# Fitting a nanobody to a PIN domain protein

The target is a PIN domain-containing protein from Bacteroidota, possibly a single domain of it. The site is mostly helical, with aromatic and aliphatic side chains among charged and polar ones.

Target sequence: MQKVILDTNVIVSALISKGPPWEILFDIVLEHKVKICISDLVLEEYVEVLSRDKFAKFKDFKANSDFIIAIIADLAIVKQPDVEINILQDKNDNKFLELAETVDADFIITGNTKHFYIDSFRETKIVTPSEYLENYRP

Starting nanobody: QWQLVESGGGLVQAGGSLRLSCTASGFTISPTFQGWYRQTAGNEREWVAFIYSRISFVYADSVKGRFTISRDNAKNTVYLQMNSLKPEDTAVYYCAANFREEFSFSWGQGTPVTVSS

All structures and outcomes here are computed, not measured, and each effect reflects how a model rates the predicted interface. Numbering runs sequentially along each chain, without an antibody scheme. Replacements are always in the nanobody, and each variant is made from, and compared with, the best design so far.

## CDR3 and its CDR2 neighbours

What does S53R + F103P do, when S53 in CDR2 has no stable partner and F103 in CDR3 lies against target L15, I16, S17 and W22?

The pair is predicted to be tolerated, but is not kept. R53 forms a salt bridge with target E31, while P103 loses the packing and retains a backbone hydrogen bond to target N64. Gain and loss may cancel.

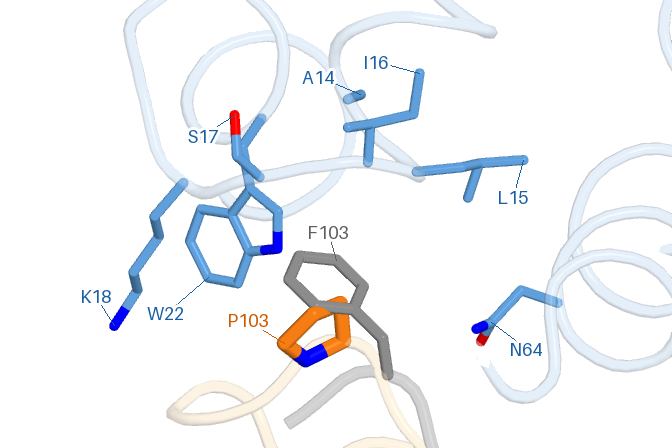
F103P near target L15, I16, S17 and W22, with the old side chain gray, the new one orange and target residues blue. In every panel, a dashed line is a polar contact in that particular model; a bond that most other predictions lack is treated as absent in the text.

In CDR3, R100 contacts target F26 and pairs with D27, while F105 touches target D60, A63, N64 and F67. How does R100F + F105L fare?

This variant is also predicted to be tolerated, and the starting design stays. F100 rests on target W22 and F26, and L105 reaches only target D60. New aromatic packing and framework contacts may offset the losses.

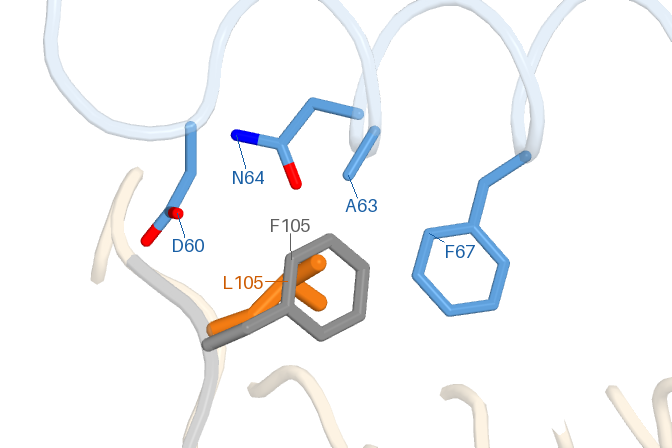
F105L beside target D60, A63, N64 and F67.

What follows from Y52W + F105R, which changes that same F105 and a CDR2 tyrosine lying against target I71 and L75?

The combination is predicted to be damaging. The model cannot place it reliably, so contacts offer no explanation, though extra bulk or a partly buried charge could be responsible.

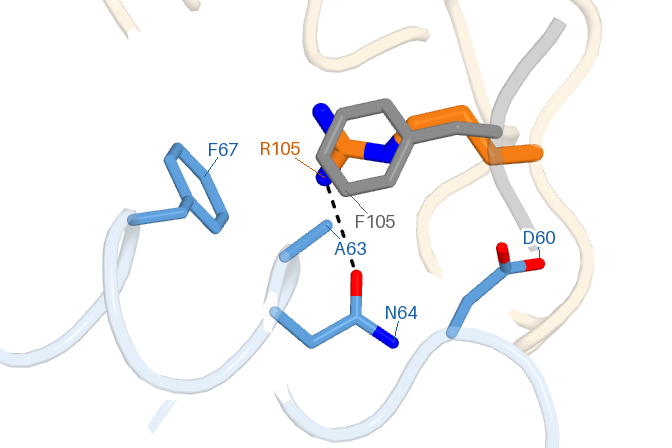
F105R beside target D60, A63, N64 and F67.

R54 in CDR2 has no lasting contact, N98 in CDR3 hydrogen-bonds to target N64 and touches F67, and F103 covers the patch around target L15. What about R54D + N98F + F103P?

These replacements are predicted to be advantageous and are carried forward. F98 meets target F26, N64 and F67, P103 touches target L15 and S17, and D54 stays unpartnered. A ring between two target phenylalanines is a plausible benefit, but no variant isolates it.

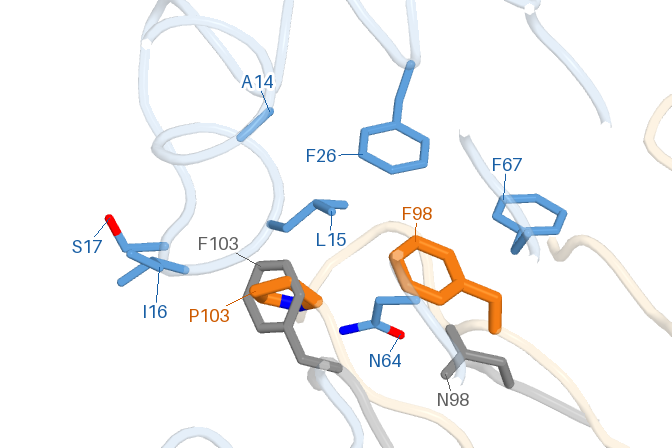
F103P and N98F with target L15, S17, F26, N64 and F67.

## CDR2 and the facing helix

Y52 touches target I71 and L75 and now hydrogen-bonds to D74, F98 sits by target F26 and F67, and S104 in CDR3 grazes target D60 and N64. What is the effect of Y52M + F98Y + S104R?

It is predicted to be severely damaging, with no dependable placement. Methionine lacks the tyrosine's ring and hydroxyl, and the other replacements add polar bulk, so any of them might contribute.

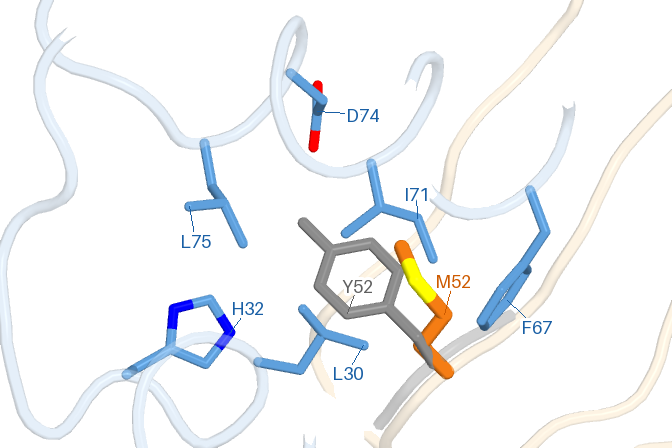
Y52M, overlaid on the earlier design's pose, near target I71, D74 and L75.

In CDR2, F50 lies on target D66, F67 and A70, Y52 bonds to target D74, and V58 touches target A70 and D74. How does F50I + Y52F + V58A compare?

This set is predicted to be highly damaging, and its arrangement on the target is uncertain. All three side chains shrink, which may loosen the fit along the helix.

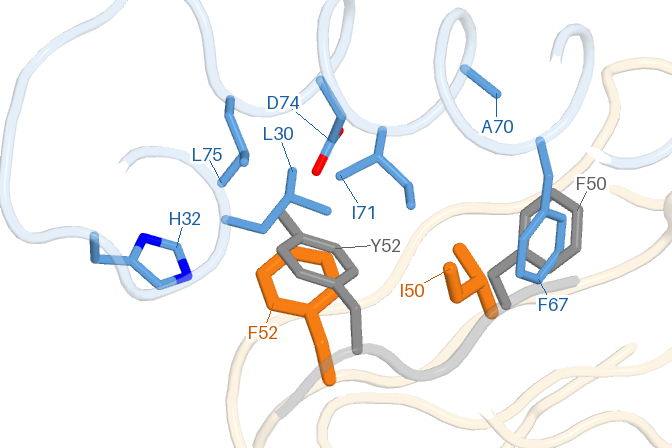
Y52F and F50I with target F67, A70, I71, D74 and L75.

What happens with S56T + V58M, given that S56 in CDR2 hydrogen-bonds to target H32 and V58 adjoins target A70 and D74?

The pair is predicted to be strongly damaging. No trustworthy complex emerges, so crowding by the larger side chains is only a guess.

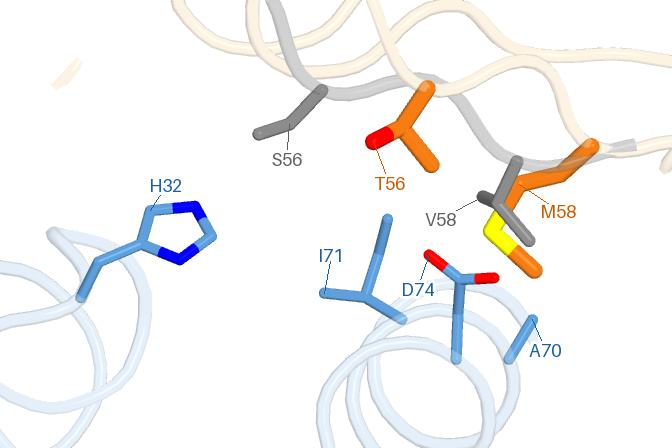
V58M and S56T with target H32, A70, I71 and D74.

S56 bonds to target H32, and E101 in CDR3 forms a salt bridge with target K18. What does S56H + E101D bring?

It is predicted to be very damaging, although both interactions survive. F50 loses target D66 and A70, and Y52 loses its bond to target D74. The bulkier histidine, now pressed against target H32, may displace CDR2.

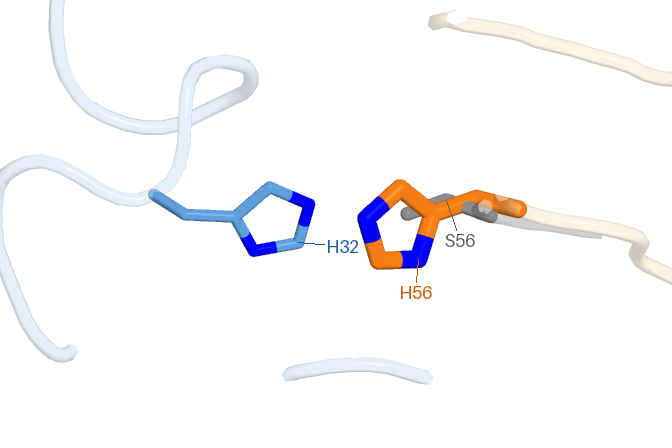
S56H beside target H32.

And F50I + E101K, which replaces the ring on target D66, F67 and A70 along with the acid paired with target K18?

This variant is predicted to be severely damaging. I50 touches target F67 and I71, V58 loses target A70, and K101 only skims target K18. Reduced helix coverage and repulsion between the lysines are both plausible causes.

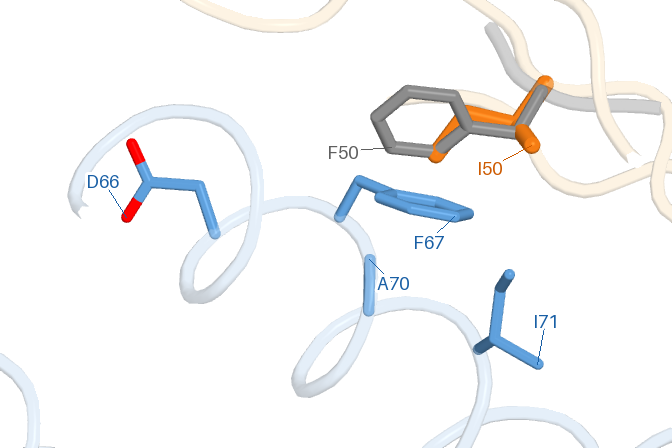
F50I with target D66, F67, A70 and I71.

## The end of CDR3 and CDR1

S104 lightly contacts target D60 and N64, while F105 spans target D60, A63, N64 and F67 and bonds to D60 through its backbone. What comes of S104G + F105P?

The change is predicted to be advantageous and gives the new best design so far. G104 takes over from P103 the backbone hydrogen bond to target N64, and P105 touches just target D60 and A63. Packing shrinks, so the benefit may lie in loop shape, with glycine permitting a turn that proline stiffens.

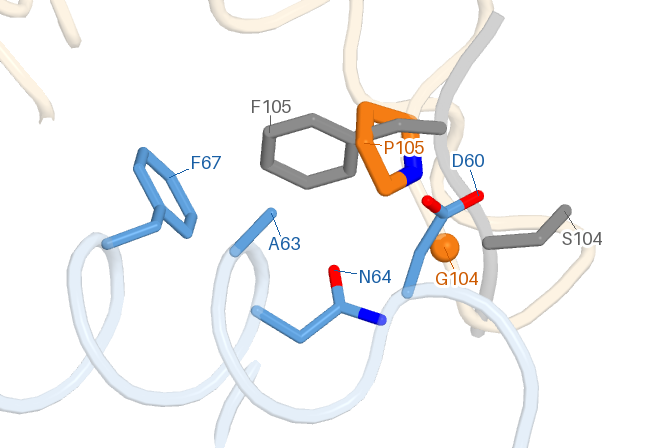
F105P and S104G with target D60, A63, N64 and F67.

F33 in CDR1 rests on target L30 and F67, S53 lacks a stable partner, and G104 bonds to target N64. How does F33P + S53R + G104T perform?

Together they are predicted to be highly damaging. P33 keeps target F67 and R53 pairs with target E31, but T104 trades the backbone bond for contact with target K59 and D60. Y52 shifts from target I71 and D74 toward L30 and E31. Either disruption could outweigh the new salt bridge.

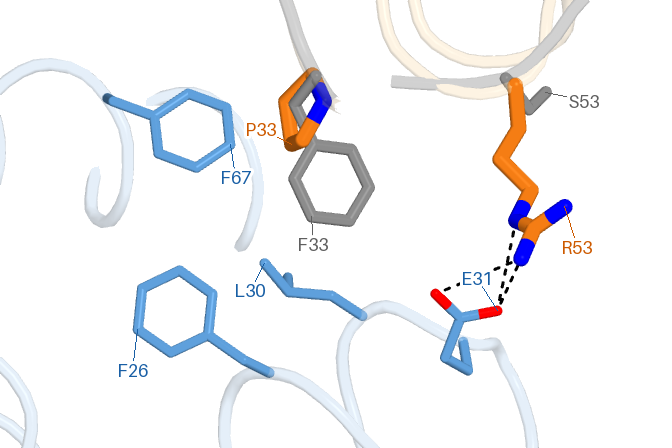
F33P and S53R with target F26, L30, E31 and F67.

What about F33P + E101D, with F33 on target L30 and F67, and E101 now only brushing target K18 and W22?

This pair is predicted to be advantageous, and both replacements are kept. P33 meets target F26 and F67, while D101 hardly reaches target K18. R100 gains packing against target F26 but loses a salt bridge to target E31, and P103 gains target K18. Compact proline may allow a closer fit, though its share is unknown. Both replacements appeared earlier in damaging variants, which suggests that context matters.

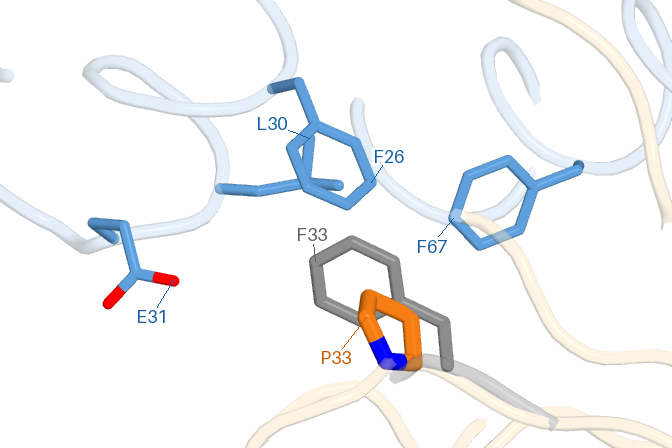
F33P with target F26, L30, E31 and F67.

## The aromatic and proline contacts

P33 touches target F26 and F67, F50 covers target D66, F67 and A70, and Y52 engages target I71, D74 and L75. What does P33L + F50L + Y52F do?

It is predicted to be very damaging, and the model finds no convincing placement. Hydrophobic character alone seems insufficient at these positions.

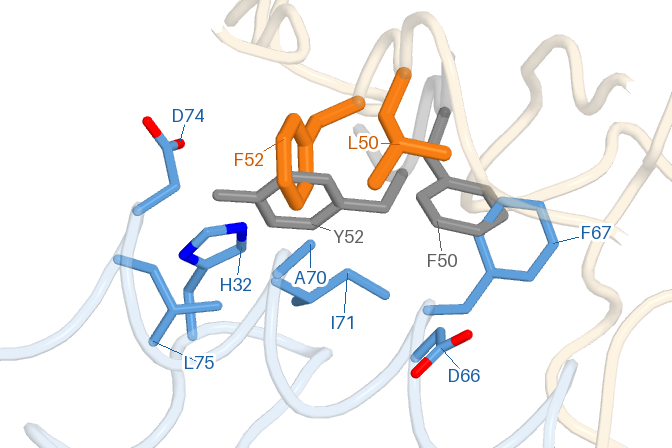
Y52F and F50L with target D66, F67, A70, I71 and D74.

How does F50M + P105L fare, with F50 on that same helix patch and P105 against target D60?

The variant is predicted to be strongly damaging. L105 gains target A63, N64 and F67, but M50 holds only target F67. R100 loses contacts with target W22 and F26, and P103 loses target L15. The missing ring or a reshaped CDR3 may be responsible.

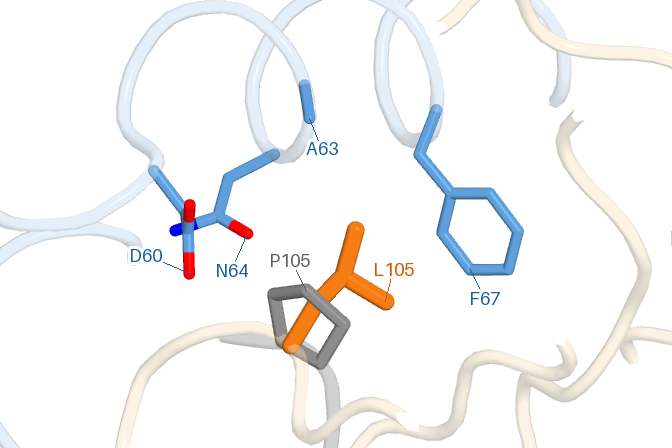
P105L with target D60, A63, N64 and F67.

Y52 hydrogen-bonds to target D74, and P103 nestles against target L15, S17, K18 and W22. What results from Y52F + P103A?

Though chemically modest, the pair is predicted to be severely damaging, leaving no reliable complex to inspect. Losing the hydroxyl could matter, as could losing proline's packing and rigidity.

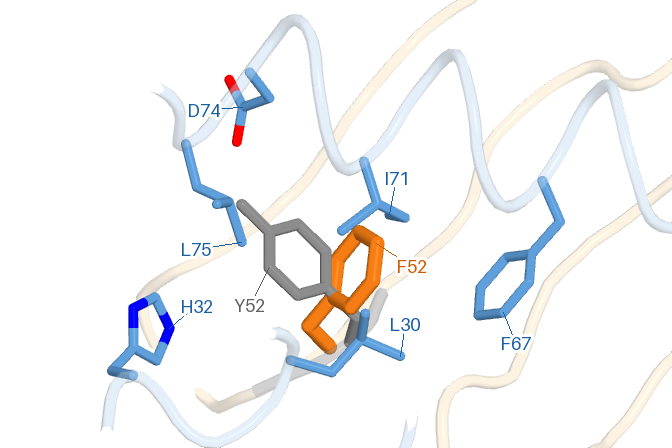
Y52F, overlaid on the earlier design's pose, near target I71, D74 and L75.

## The whole interface

The best design overall carries F33P + R54D + N98F + E101D + F103P + S104G + F105P. Its interface is modelled with confidence and is predicted to be far better than the starting one.

Final sequence: QWQLVESGGGLVQAGGSLRLSCTASGFTISPTPQGWYRQTAGNEREWVAFIYSDISFVYADSVKGRFTISRDNAKNTVYLQMNSLKPEDTAVYYCAAFFRDEPGPSWGQGTPVTVSS

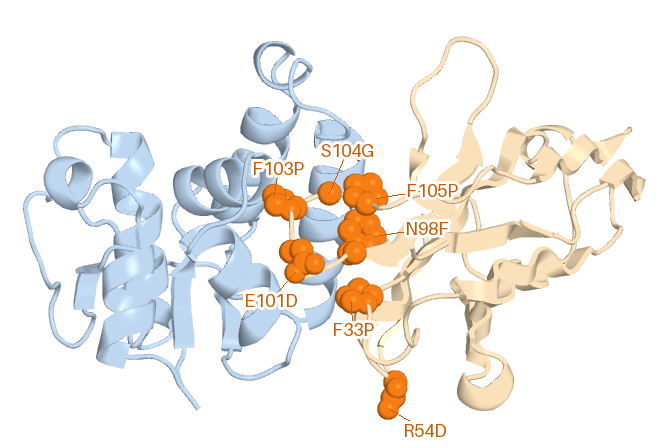
The final complex, with the target pale blue, the nanobody pale orange and side chains that differ from the start as orange spheres.

The predictions favor a binder that surrounds target F67 with nonpolar rings: compact P33 and aromatic F50 and F98. Along the same helix, they favor tyrosine at binder position 52, with its ring against target I71 and L75 and a hydrogen bond to D74, and small side chains at 56 and 58. Framework Y37, W47 and W107 extend the contact across target D60, A63, D66 and A70.

In CDR3, the favored pattern is P103, G104 and P105, reaching from target L15 and W22 to D60. R100 pairs with target D27, although a variant with phenylalanine there is tolerated.

The predictions disfavor variants that replace F50 or Y52, enlarge positions 56, 58 or 104, or put a lysine opposite target K18. Because every variant combines replacements, these preferences for individual positions remain inferences.